The site on small ribosomal subunit protein bS20 from Bacteriovoracales is largely helical and crowded with arginine and lysine. Their long, flexible side chains pose a double problem: a binder must accommodate both the positive tips and the hydrocarbon stems beneath them.

Target sequence: MANHKSAKKRIRQTEKRRTNNRWKTTRVRTQVKALRGLIEEGKKDEALKLLPVVQGLMDKLAKSSAMKKASAGRKVSRLAAQVSRLS

Starting antibody Fv: VH: QVELVQSGAEVKKPGESLKISCKGSGYTFTSYSIGWVRQAPGKGLEWMGIIFPGYSDTRYSPSFQGQVTISADKSISTAYLQWSSLKASDTAMYYCARPKWDDFDYAYGYWGQGTLVTVSS VL: DIALTQPASVSGSPGQSITISCTGTSSDAGYDLYVSWYQQHPGKAPKLMIYEDKRASSGVSNRFSGSKSGNTASLTISGLQAEDEADYYCSSDDFVNDIAVFGGGTKLTVL

None of these binders has been made or assayed, so every structure and binding effect is a prediction. Numbering is sequential along each chain. Binder residues are marked heavy or light, and unmarked residues belong to the target. Each variant is built on, and compared with, the incumbent, the best design so far.

## Variant 1

Light G30A is predicted to be harmless, but brings no gain and is not kept. Glycine only grazes T26 and alanine makes no lasting contact, suggesting that this CDR-L1 position is peripheral.

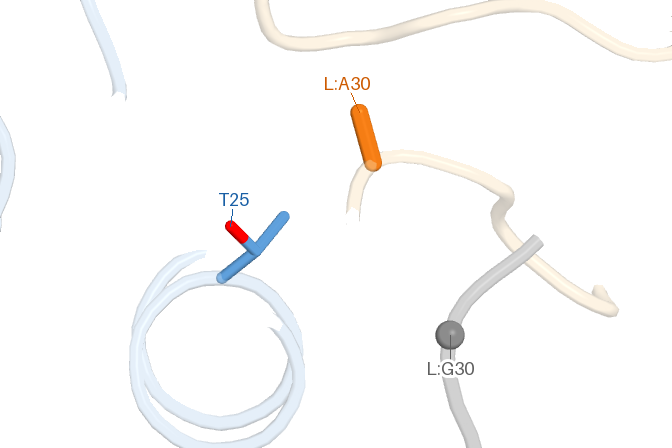
Light G30A is overlaid near T25, with the old residue gray, the new orange and the target blue. Here and below, any dashes link polar atoms that lie close in one sampled model; the text follows the consensus of the predictions, so the two can differ.

## Variant 2

Heavy D102Y scores above the start and becomes the incumbent. This CDR-H3 aspartate forms a salt bridge with R36 and a hydrogen bond with Q82. Tyrosine instead lies against R78 and Q82, with a backbone hydrogen bond to R78. The pose shifts and heavy D103 takes over pairing with R36, so the ring probably adds buried surface without leaving that charge unmatched.

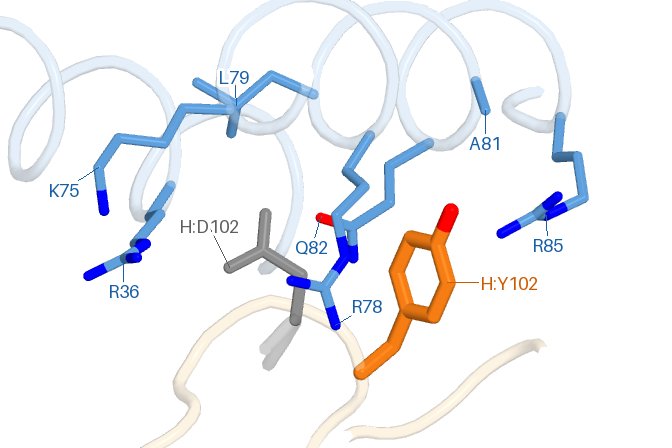
Heavy D102Y is shown with R36, R78 and Q82.

## Variant 3

With heavy Y102D, heavy D105Y and light D98N, predicted affinity is far lower. The mutations remove the ring against R78 and the acids that pair with R78, R74 and K75. No reliable pose emerges, so the losses cannot be apportioned.

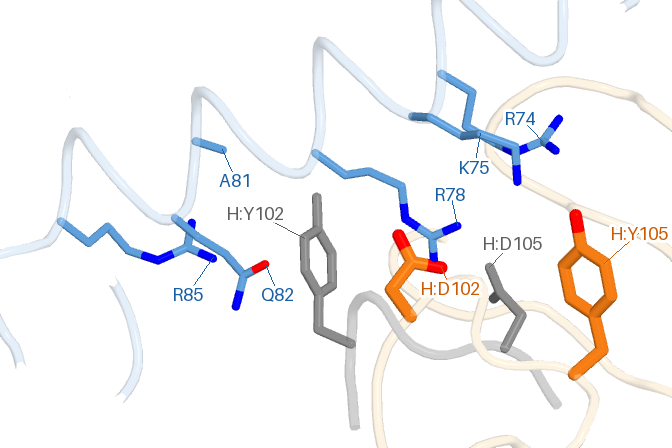
Heavy Y102D and D105Y are superimposed on the earlier pose near R78 and Q82.

## Variant 4

Heavy Y102E, light F95D and light V96H together are expected to hurt. Glutamate keeps the tyrosine's partners and adds R85, while histidine trades packing on T25 and M67 for a hydrogen bond to the S65 backbone. Light F95 sits among V28, V32, M58 and M67, of which aspartate retains only M67. Its salt bridge with R29 seems poor compensation for uncovering this hydrophobic patch.

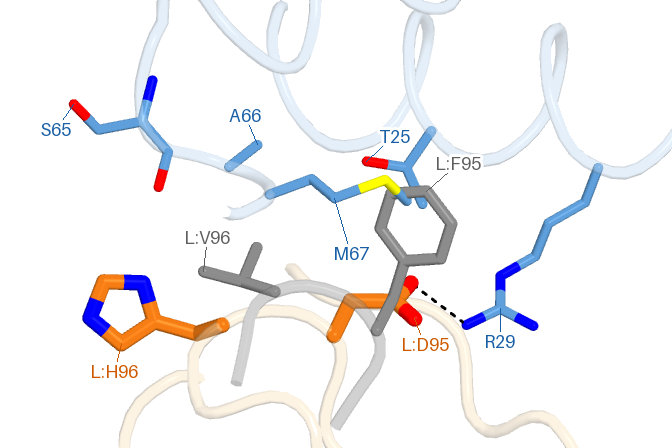
Light F95D and V96H are overlaid near R29, S65 and M67.

## Variant 5

Heavy F52Y, heavy Y102D and light V96I score far below the incumbent. The conservative replacements keep their partners, R74 for heavy Y52 and T25 and M67 for light I96. Aspartate reaches R85 but no longer rests on R78, a plausible cause that is not isolated here.

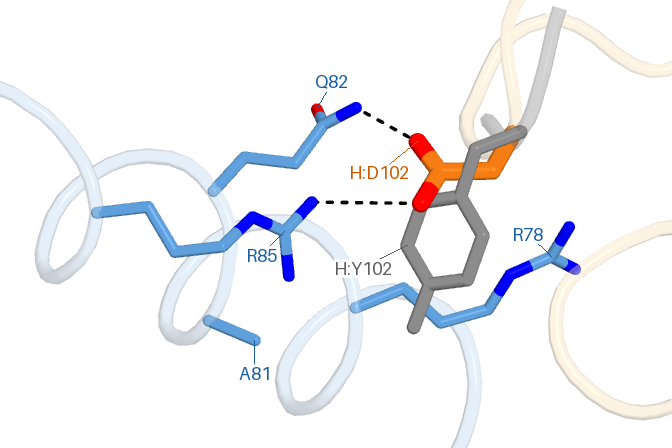
Heavy Y102D appears with R78, Q82 and R85.

## Variant 6

With heavy Y55I, light Y34D and light F95H, the modelled interaction gets much weaker. The original rings cover R74 and R78, K33, and the hydrophobic patch, respectively. Polar histidine may suit that patch poorly, but the new pose is too uncertain to tell.

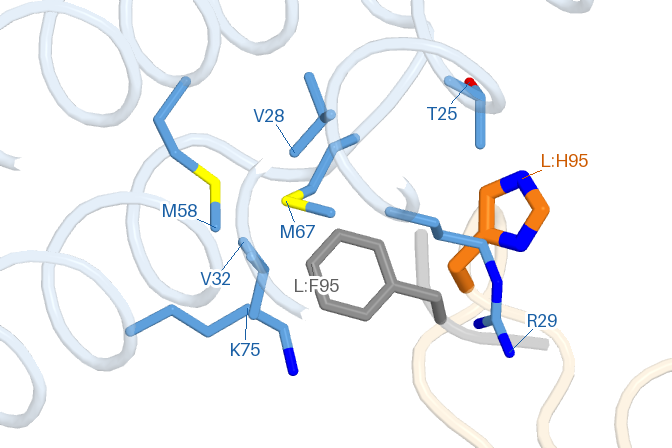
Light F95H is drawn among V28, V32, M58 and M67.

## Variant 7

The combination of heavy Y55V, light D93P and light D98G is predicted to be very harmful. It removes a ring from R74 and R78, along with CDR-L3 salt bridges to R29, R74 and K75. Proline and glycine could also distort the loop, although no dependable pose is available.

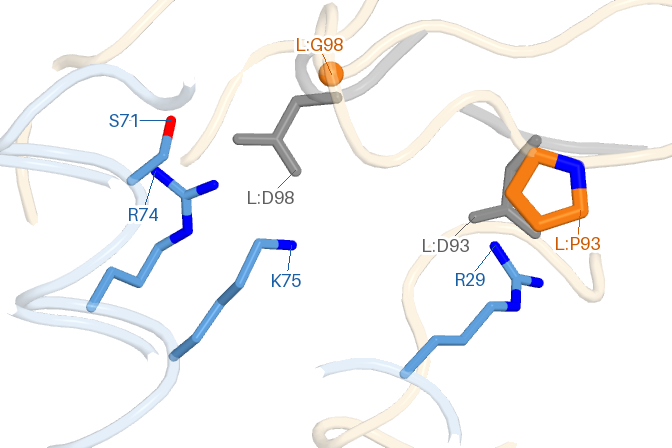
Light D98G and D93P are placed on the earlier pose beside R29, R74 and K75.

## Variant 8

Light D93W alone scores far below the incumbent. Aspartate pairs with R29, whereas tryptophan merely brushes R29 and K75. The binder shifts and light F95 leaves V28, suggesting that lost charge and added bulk unsettle the neighbouring packing.

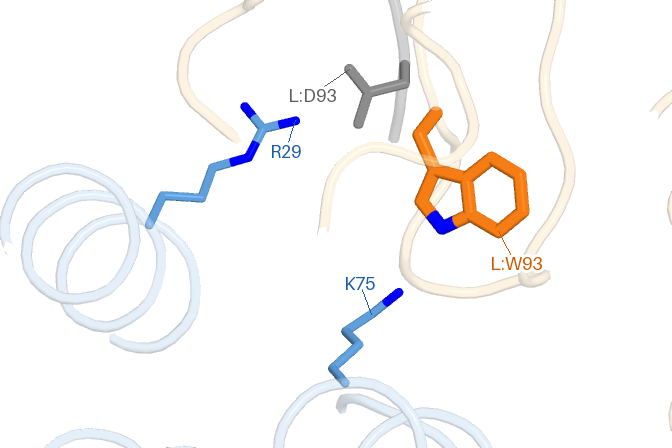
Light D93W is shown with R29 and K75.

## Variant 9

Heavy S31A, D57L and D105I lower the predicted affinity. Alanine, like serine, hardly reaches the target. Leucine replaces a salt bridge to R74 with packing, and isoleucine gives up the one to R78 for no steady contact. The pose moves, and the lost charge pairing is the likely cost.

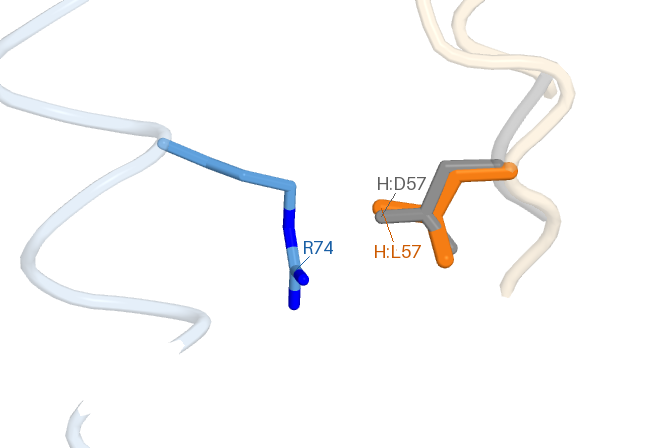
Heavy D57L is overlaid beside R74.

## Variant 10

Heavy S31E, heavy D103N and light Y34D are jointly expected to help, and all carry forward. Heavy E31 gains a backbone hydrogen bond to R78. Heavy N103 loses the R36 salt bridge but rests on R78 and hydrogen-bonds to Q82. Light D34 turns packing against K33 into a salt bridge. No single mutation can be credited.

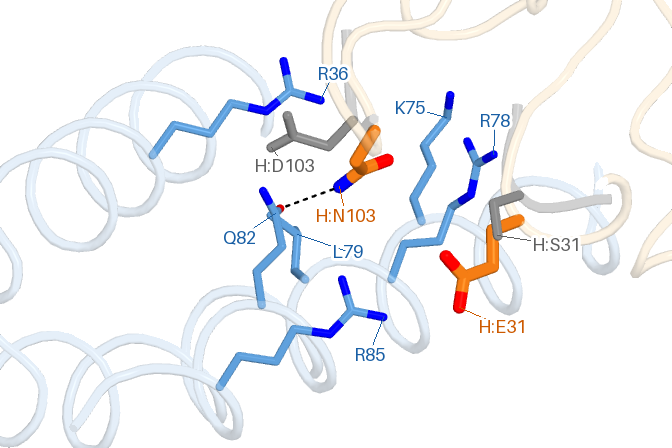
Heavy D103N and S31E appear with R36, R78 and Q82.

## Variant 11

After heavy F52Y, Y102D and N103D, predicted affinity is much lower. The original residues contact R74, R78, Q82 and R36, but their replacements cannot be placed reliably. Loss of the heavy Y102 ring is again a suspect.

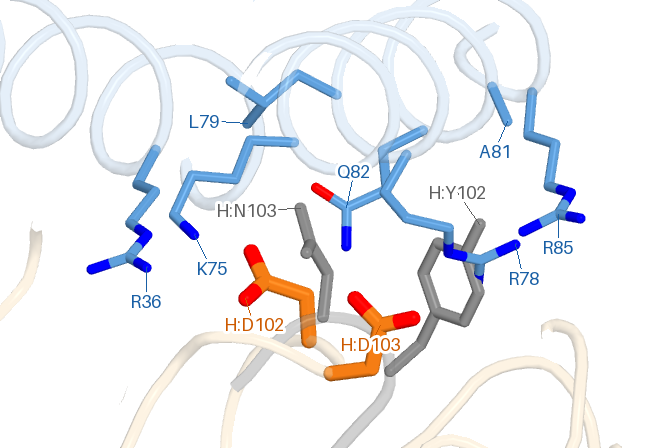
Heavy Y102D and N103D are drawn with R36, R78 and Q82.

## Variant 12

Heavy N103D by itself makes the modelled interaction far weaker. Asparagine's hydrogen bonds with R36 and Q82 and its contact with R78 give way to simple packing against R36. Light F95 also loses V32. Evidently an acid near arginines is not assured of a salt bridge.

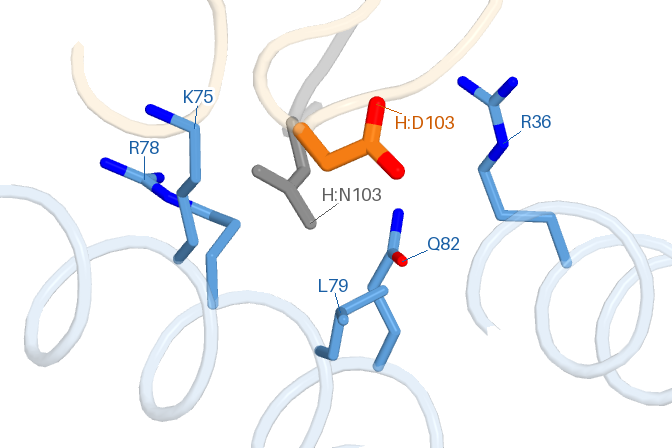
Heavy N103D is shown beside R36, R78 and Q82.

## Variant 13

Heavy F52W, heavy N103D and light D34Y score above the incumbent and replace it. Tryptophan offers R74 a broader ring, and light Y34 again lies against K33, which now pairs with light E52. This time heavy D103 keeps the asparagine's contacts and adds salt bridges to R36 and R78. Its value apparently depends on one or both accompanying mutations.

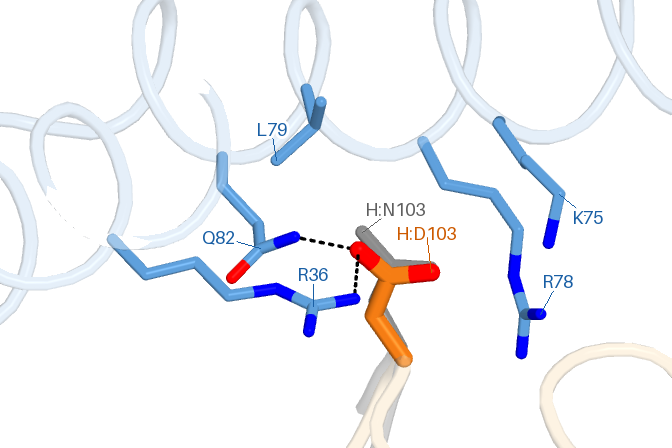
Heavy N103D appears among R36, R78 and Q82.

## Variant 14

Light Y34A leaves predicted affinity about level, and the incumbent stays. Both the ring's contact with K33 and the light E52 salt bridge to it disappear, suggesting that K33 contributes little in this design.

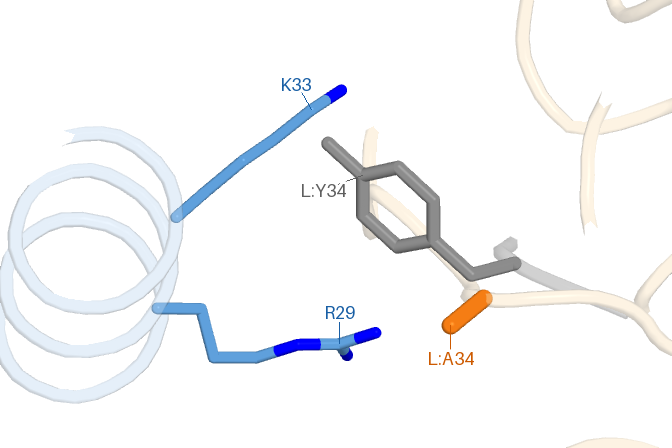
Light Y34A is drawn with R29 and K33.

## Variant 15

Heavy R59Y, light D32Y and light D98H are expected to hurt badly. Replacing the arginine removes a positive charge near K68 and R74, but also a hydrogen bond to S71. Light position 32 is marginal either way. Histidine loses all of light D98's links to S71, R74 and K75, plausibly the largest cost.

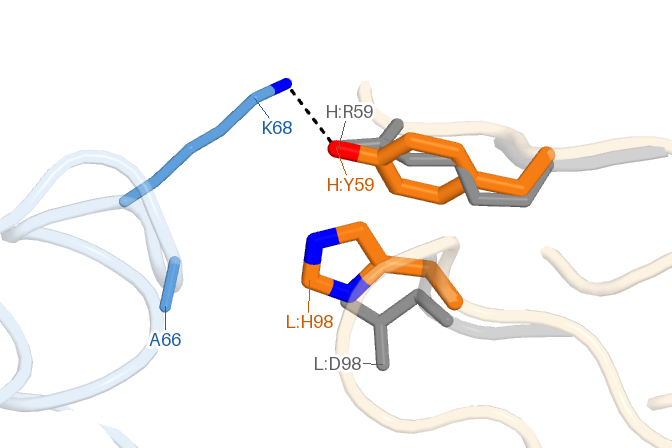
Heavy R59Y and light D98H are overlaid near A66 and K68.

## Variant 16

Heavy Y55R, D57G and Y102D score far below the incumbent. Arginine brings like charge to R74 just as glycine removes an acid that balanced it. Heavy D102 pairs with R36 instead of covering R78, and in the shifted pose heavy W52 leaves R74. Any of these losses may contribute.

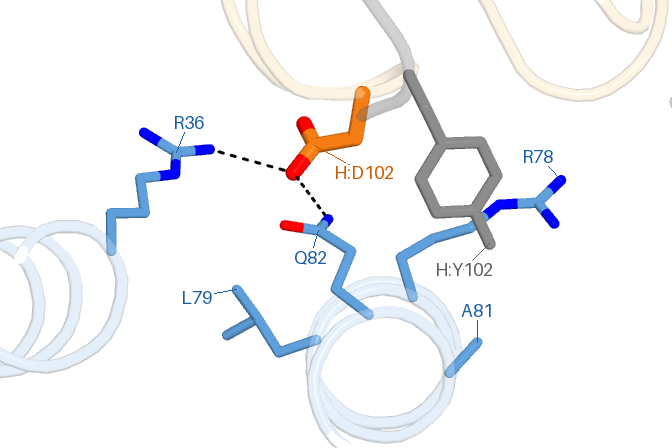
Heavy Y102D is shown with R36, R78 and Q82.

## The preferred interface

Variant 13 is the best overall and scores far above the start, from which it differs by heavy S31E, F52W and D102Y.

Final sequence: VH: QVELVQSGAEVKKPGESLKISCKGSGYTFTEYSIGWVRQAPGKGLEWMGIIWPGYSDTRYSPSFQGQVTISADKSISTAYLQWSSLKASDTAMYYCARPKWYDFDYAYGYWGQGTLVTVSS VL: DIALTQPASVSGSPGQSITISCTGTSSDAGYDLYVSWYQQHPGKAPKLMIYEDKRASSGVSNRFSGSKSGNTASLTISGLQAEDEADYYCSSDDFVNDIAVFGGGTKLTVL

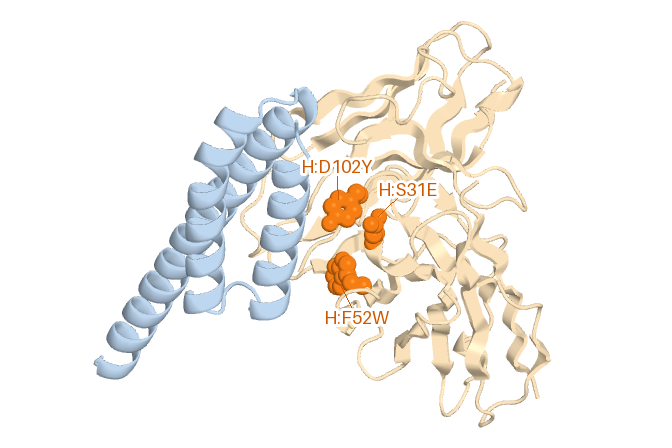
The final complex shows the target in pale blue, the binder in pale orange and the side chains that differ from the start as orange spheres.

The predictions favor a binder that both covers the target's arginines and pairs with their charges. Aromatic rings at heavy 52, 55 and 102 lie along R74 and R78, with the most direct support for heavy Y102. Light F95 and V96 supply nonpolar cover around M67. Aspartates at heavy 57, heavy 105, light 93 and light 98 are favored for meeting R74, R78, R29 and K75, although only light D93 is examined alone.

Heavy 103 can be asparagine or aspartate, depending on its companions, while light 30 and 34 tolerate alanine. The predictions disfavor an acid at heavy 102, polar residues at light 95, tryptophan at light 93, and combinations that strip the acids facing R74, K75 and R78.